Substitutions in a minibinder against a Rhizobium adenylate kinase

A threonine near the end of a target helix, ringed by the starting binder's tryptophans and methionines, marked this site on adenylate kinase from an unclassified Rhizobium. The binder was a helical protein of 73 residues. All structures and binding outcomes here were computer predictions, not measurements.

Target: MRIILLGPPGAGKGTQARHLATEYRIPQLSTGDMLRAAVSSGSDIGRKAADLMQSGELVPDDIVTGVVADRLFHEDCRTGFILDGFPRTIAQAQDLQKILRSSHAQIDAVISISVDENALAARIERRAEEARLSGQPVRDDDDPEVLKKRIHEFRQKIEPVVEFYETVGLLHTIDGMGSIERVSQQIDAILSAVRLSVNVKPTVASRF

Starting binder: GLEDLTFPQLLEAIAALDQSDPEAYKEQARAYWVRHMRGRKGPDWEPTEAMLDALFDRLEQRYPNLKPILGRR

The two are predicted to dock like this:
């Protein structure tokens, strides 16, 4: 089972990725973790990424894609994986498709976790107020205006990626505003249906 | 119409098109898919070559007999 999770900051995407990784016994592949591992390995692509990160430059799409490609060829990815934070651009989505095709593999489902940005901002504001009242420090990423801006930027960047996967029938949108359990149940229902369709021979291929 | 089909139903309808002329088949497959997408996204929606490549990948994966017709590696 090869899955992409899409969702803005605050959508609970990481929690859902961990649950799926445990359930399907497949690795969760976050872009940040893959970049750090590539840097640590000393590979050619990892060294290029390290140089850019040390200089404070953005890591180009071709470097990120190379890191992902190297990671996907590991044995633990043979039966599947969960991509978390990749692809983030149409160029990355197209490159991922080429990588998987060369290995006779495909993405099975793209799960887009939809959120209400105003409701999320209100939740963050309540958390920040509770932290202040209890004497705990307010985290930098708990600013509701920063969160709204990041959600807006994510939506603008991801829209071409969402359309790409929608046009080829891989996209499934879920409501991310429920409990962790309700969100997990929506994902499980989708993936159960996807798994059944992958295991059934096409009707056109049956003998007349 | 085509806009009312699920995506698997769309692929099934495309797989059933006349395959005797590969170029005509690809043109008809594109037309079916574009009509489906325009019904859902609006009449001004335009495909890209990358989207068409991905559609043909989905067709080949589901209907391997189409590989020679789609002319893909």
């Amino acid at each position: 089972m090869r899955i992409i999770l899409l969702g803005p900051p605050g959508a609970g995407k990481g929690t859902q990725a961990r649950h799926l990784a445990t359930e399907y016994r497949i690795p969760q592949l976050s872009t940040g973790d893959m970049l750090r591992a590539a840097v640590s390995s000393g590979s050619d692509i990892g060294r290029k990424a390290a140089d850019l990160m040390q200089s404070g430059e953005l890591v180009p799409d071709d470097i990120v894609t190379g890191v992902v490609a190297d990671r996907l060829f590991h044995e633990d990815c043979r039966t599947g994986f969960i991509l978390d934070g990749f692809p983030r651009t149409i160029a990355q989505a197209q490159d991922l498709q080429k990588i998987l095709r060369s290995s006779h593999a495909q993405i099975d489902a793209v799960i887009s976790i939809s959120v209400d940005e105003n409701a999320l901002a209100a939740r963050i504001e309540r958390r920040a107020e509770e932290a202040r009242l209890s004497g705990q420090p307010v985290r930098d990423d708990d600013d509701p205006e920063v969160l709204k801006k990041r959600i807006h930027e994510f939506r603008q960047k991801i829209e071409p990626v969402v359309e790409f996967y929608e046009t080829v029938g891989l996209l499934h949108t879920i409501d991310g505003m429920g409990s962790i359990e309700r969100v997990s149940q929506q994902i499980d229902a989708i993936l159960s249906a996807v798994r059944l369709s992958v295991n059934v021979k096409p009707t056109v291929a049956s003998r007349f | 119409g085509l806009e009312d089909l699920t995506f698997p139903q769309l692929l099934e309808a495309i797989a059933a098109l006349d395959q005797s002329d590969p170029e005509a088949y690809k043109e008809q497959a594109r037309a079916y898919w574009v009509r489906h997408m325009r019904g859902r996204k609006g009449p001004d929606w335009e495909p890209t070559e990358a989207m068409l490549d991905a559609l043909f990948d989905r067709l080949e994966q589901r209907y391997p007999n189409l590989k020679p017709i789609l002319g893909r590696r």

That threonine, T167, shared its helix with target residues E163, F164, E166 and V168, followed by G169 and L170 in a loop. Another target helix contributed Q94, Q97 and R101, and loops supplied A105, Q106 and P202. Each mutant was built on the incumbent, the best design up to then, and compared with it. Substitutions always refer to the binder.

1. R62V replaced a helix 3 arginine that only grazed the target's P202. In this binder, it did not alter predicted binding, and the starting design remained the incumbent. Valine just brushed the target's K201, so one marginal contact seemed to have replaced another.

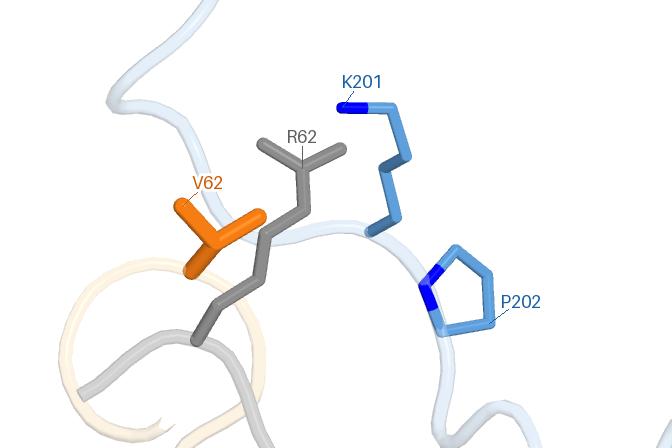
R62V near target K201 and P202, with the old side chain gray, the new one orange and target residues blue. Throughout, dashed lines are the polar contacts of just the one model drawn; some don't hold up in repeat predictions, and the text doesn't count them.

2. W33G removed a helix 2 tryptophan that hydrogen-bonded to the target's T167 backbone, and Q61F replaced a helix 3 glutamine resting on target Q106. Against the incumbent, the pair was predicted to bind more strongly, and both were kept. G33 made no lasting contact, while F61 covered target A105 as well as Q106. Binder M37 also reached target E166, and binder K41 formed a salt bridge with E163. The ring's broader packing was a plausible source of the gain, though this mutant could not separate the substitutions.

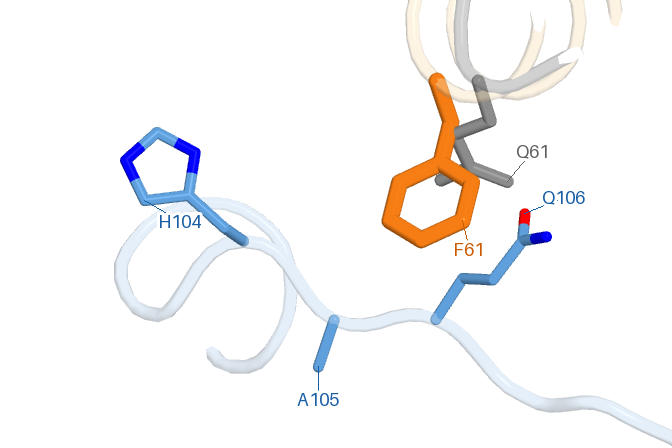
Q61F beside target H104, A105 and Q106.

3. R40E reversed a helix 2 charge that paired with target E166. R58M replaced a helix 3 arginine that hydrogen-bonded to the target's V168 backbone and lay against V168 and L170. Engineered into the incumbent, they greatly loosened predicted binding and were dropped. No reliable bound structure emerged. Glutamate could have repelled E166, and methionine cannot donate arginine's hydrogen bond, so either might have been responsible.

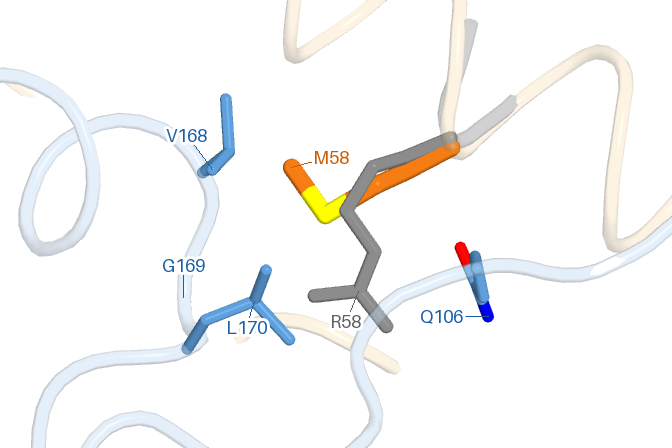
R58M overlaid on the incumbent's pose, with target Q106, V168, G169 and L170.

4. M51T changed a helix 3 methionine nestled against target E163, F164 and T167. After this substitution, the binder showed a large loss in predicted affinity and could not be placed with confidence, so M51 stayed. Threonine is short, polar and less suited to helices, and it probably could not fill the same space.

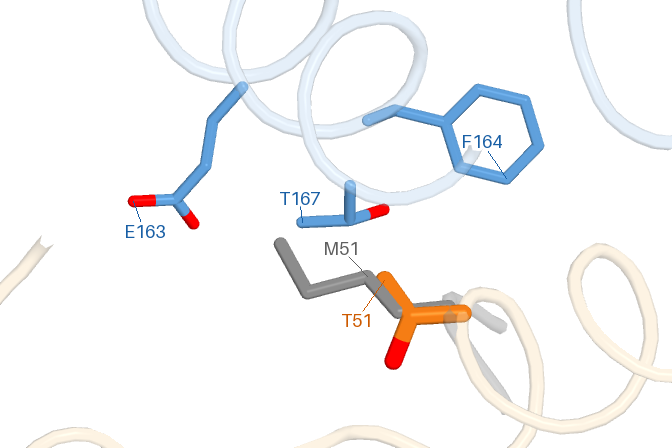
M51T facing target E163, F164 and T167.

5. R58E altered the arginine contacting target V168 and L170, while E60Y removed a helix 3 salt bridge to target R101. In this binder, they sharply reduced predicted binding, left the docking uncertain and were discarded. Glutamate cannot donate a hydrogen bond to a backbone carbonyl, and tyrosine lacks the charge to pair with R101. Both mutants lacking R58 had now fared badly, but each carried a second substitution.

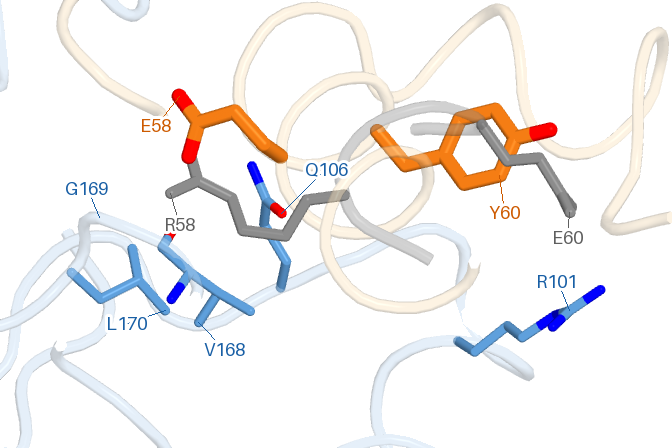
R58E and E60Y superimposed on the incumbent's pose, with target R101, Q106, V168, G169 and L170.

6. W45Y changed a loop tryptophan hydrogen-bonded to target E163, F61L changed the ring over target A105 and Q106, and R72K changed a loop arginine pressed against the like-charged target R101. Versus the incumbent, computed binding was far weaker, with no dependable pose, and none was kept. Each looked conservative, but tyrosine positions its hydrogen-bond donor differently and leucine lacks a flat face. The cause could not be assigned.

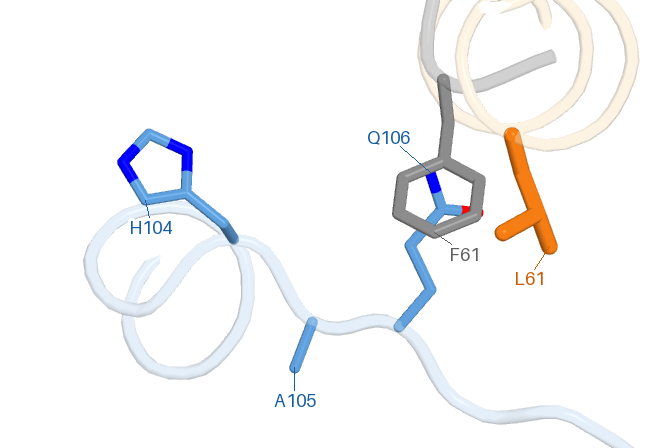
F61L next to target H104, A105 and Q106.

7. R62F replaced the arginine that, in this incumbent, leaned on target P202. Engineered in alone, it severely loosened modelled binding, yielded no convincing complex and was rejected. Since valine had been tolerated in the starting design, losing the charge was an unlikely explanation. A bulky, rigid ring may have fitted poorly beside this target loop.

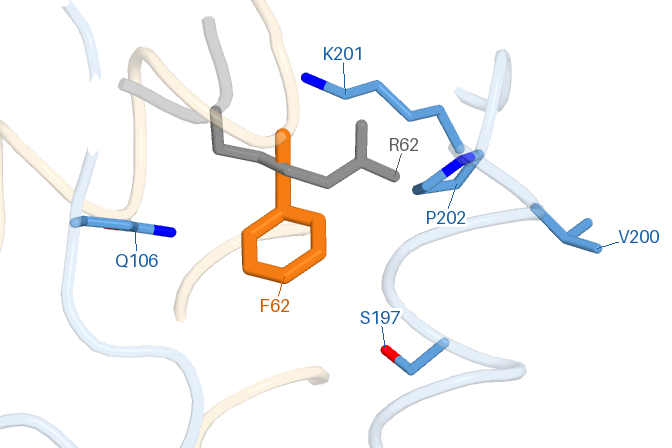
R62F among target Q106, S197, V200, K201 and P202.

8. R72Q neutralized the loop arginine lying against target R101. After the substitution, predicted affinity was about level with the incumbent's, and it was not adopted. Q72 had no persistent target contact. Relief from repulsion may have offset the lost packing, or both may have mattered little.

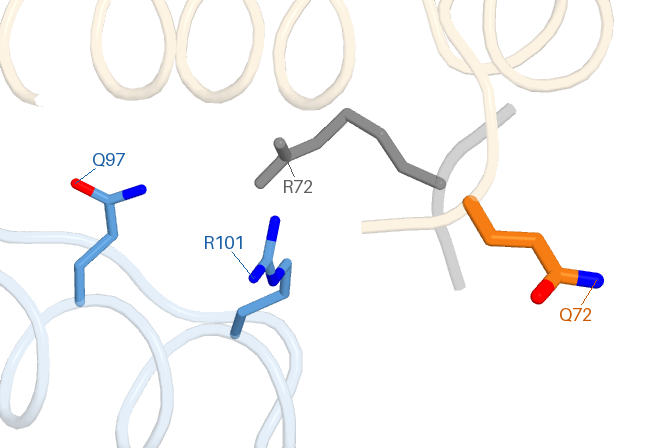
R72Q with target Q97 and R101.

9. A54M enlarged a helix 3 alanine touching target F164. In this binder, it boosted predicted binding and was carried forward. Methionine reached target Q97, F164 and V168, apparently filling room between the two target helices with a flexible, nonpolar chain. Binder D53 gained a salt bridge to R101 and binder D57 a hydrogen bond to Q97, while M37, K41 and R58 each gave up some packing.

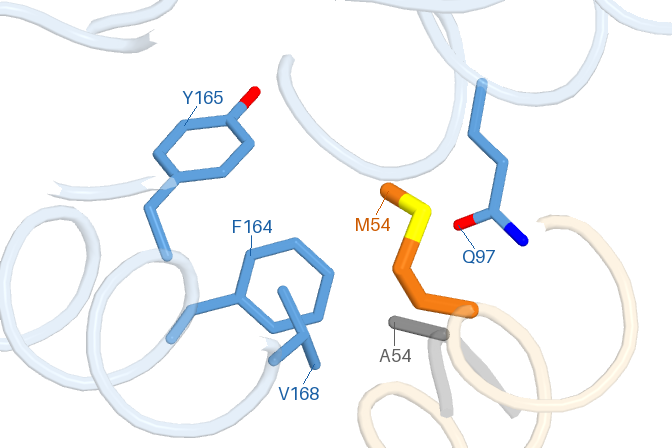
A54M amid target Q97, F164, Y165 and V168.

10. F61M exchanged the ring lying on target A105 and Q106 for a flexible chain. Compared with the incumbent, predicted binding was much weaker and the binder's placement unreliable, so F61 stayed. Hydrophobicity alone was apparently not enough, which suggested that the ring's shape mattered. That did not fully explain the result, since the starting design had managed with glutamine.

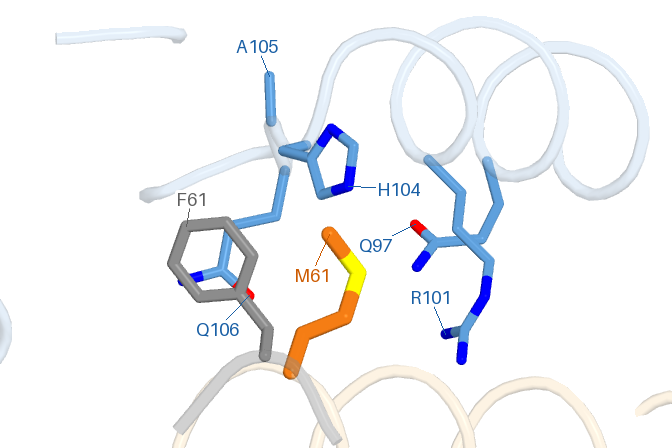
F61M with target Q97, R101, H104, A105 and Q106.

11. D53H, M54N and F61Y all fell in helix 3. D53 had hydrogen-bonded to target Q97 and paired with R101, M54 had touched Q97, F164 and V168, and F61 had covered A105 and Q106. Engineered into the incumbent, the trio drastically loosened predicted binding, gave no trustworthy structure and was set aside. The lost negative charge, a polar amide facing nonpolar residues or the added hydroxyl could each have contributed.

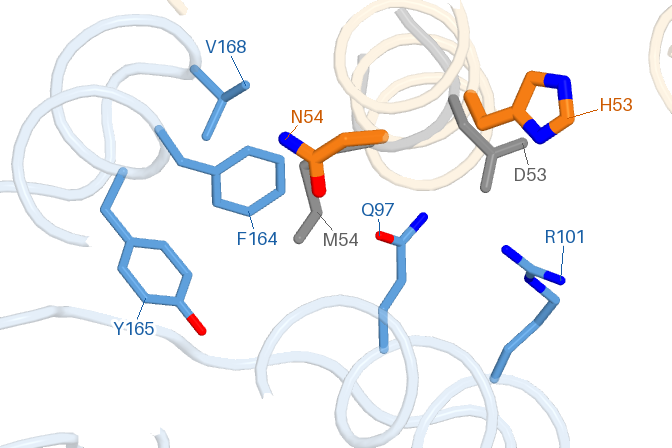
M54N and D53H mapped onto the incumbent's pose, with target Q97, R101, F164, Y165 and V168.

12. G33W put tryptophan back in helix 2, where glycine had no steady hold on the target. After this reversion, the binder showed a gain in predicted affinity and became the incumbent. W33 again hydrogen-bonded to the target's T167 backbone, and replacing glycine may also have steadied the helix. Binder F7 reached T167 and E60 paired with R101, although D53 lost its salt bridge and M51 some packing. In hindsight, Q61F had probably driven the gain in mutant 2.

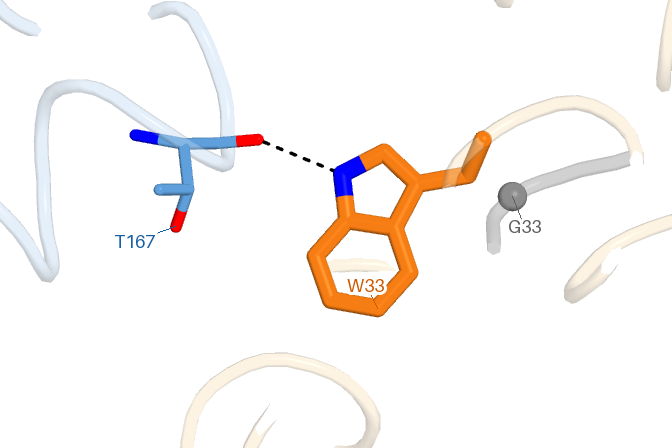
G33W beside target T167.

13. F7L shrank a helix 1 ring touching target T167, V168 and G169. E12G changed a helix 1 residue with no regular target contact, and M37N changed a helix 2 methionine resting on T167. In this binder, the three reduced predicted binding and were not retained. L7 reached only G169, N37 scarcely met T167, G12 made no steady contact, and W33 lost its hydrogen bond. New contacts from binder R40 to E166 and K41 to T167 did not compensate. Thinner nonpolar cover around T167 was a likely cause, though glycine may also have destabilized helix 1.

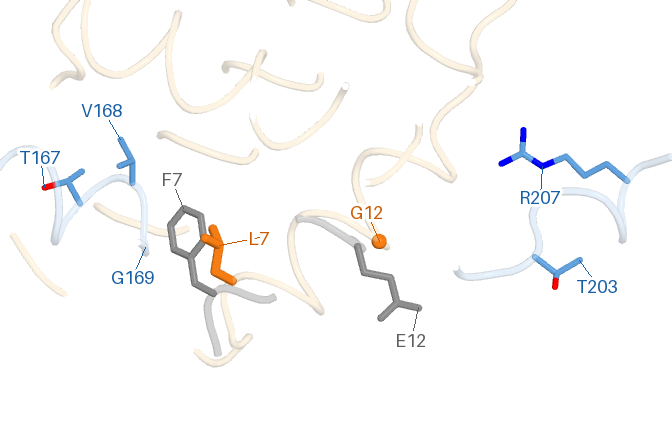
F7L and E12G with target T167, V168, G169, T203 and R207.

14. R58V replaced the arginine now hydrogen-bonded to the target's V168 and G169 backbone and lying along V168 and L170. E60D shortened the glutamate paired with target R101. Against the incumbent, the pair was predicted to be weaker and was dropped. V58 kept only its packing on V168, and D60 lost touch with the target, although binder D57 settled against R101. Both side chains seemed too short for their former partners, and valine offered no hydrogen-bond donor.

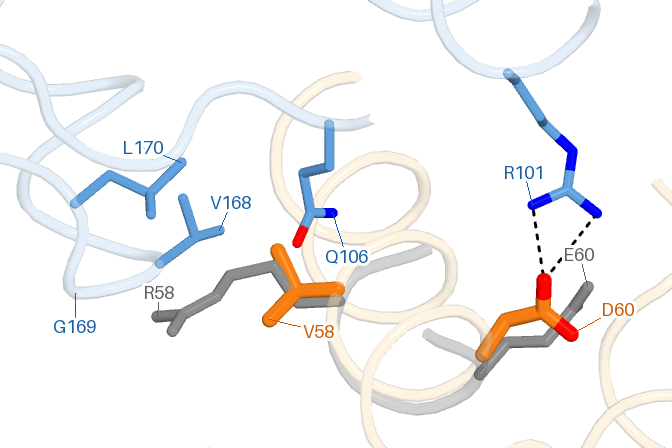
R58V and E60D with target R101, Q106, V168, G169 and L170.

15. M37L changed the methionine on target T167, I69V trimmed a helix 4 residue without steady target contact, and R72Q again removed the positive charge near target R101. Engineered into the incumbent, they tightened predicted binding and were all kept. L37 still rested on T167, while V69 and Q72 made no lasting contacts. Binder W33 added packing on T167, M51 regained F164 and K41 paired with E163. Meanwhile, F7 lost T167, R58 its bond to G169, and E60 its salt bridge. Leucine may have organized the cluster around T167 better, but only R72Q had been tried alone, with little effect.

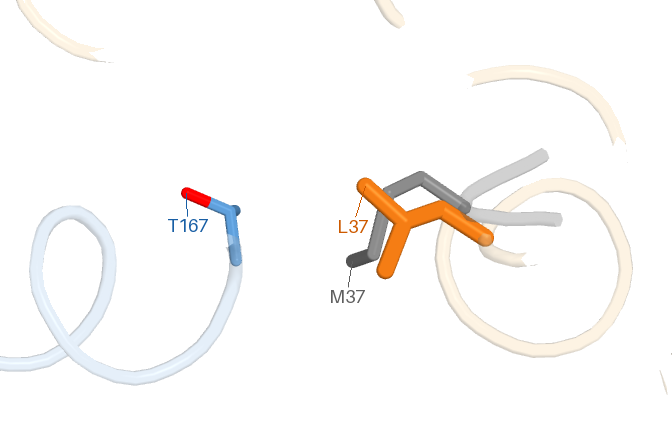
M37L against target T167.

Mutant 15 was the best design overall, with a confidently modelled interface and far stronger predicted binding than the start. It carried M37L, A54M, Q61F, I69V and R72Q.

Final binder: GLEDLTFPQLLEAIAALDQSDPEAYKEQARAYWVRHLRGRKGPDWEPTEAMLDMLFDRLEFRYPNLKPVLGQR

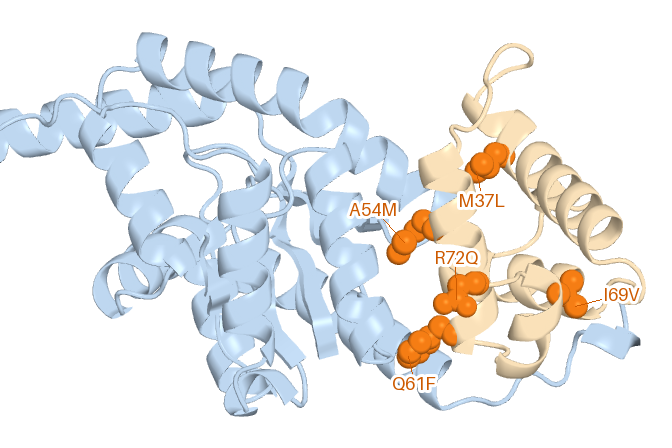
The final complex, with the target pale blue, the binder pale orange and side chains differing from the start as orange spheres.

For this target, the predictions favored nonpolar cover over T167, F164 and V168, supplied by binder F7, W33, L37, W45, M51 and M54, plus phenylalanine at 61 over target A105 and Q106. Single substitutions supported W33, M51, M54 and F61 most directly. Arginine at 58, bonding to the target backbone, also looked preferable, though it was never changed alone. Around that core, the best model matched binder R40 and K41 to the target's E163 and E166, and binder D53 and D57 to its Q97 and R101. Positions 62 and 72 each tolerated losing their charge. The predictions argued against threonine at 51, methionine at 61 and phenylalanine at 62 and, less directly, against short polar residues at 37 or 54 and an acid facing the target's E166.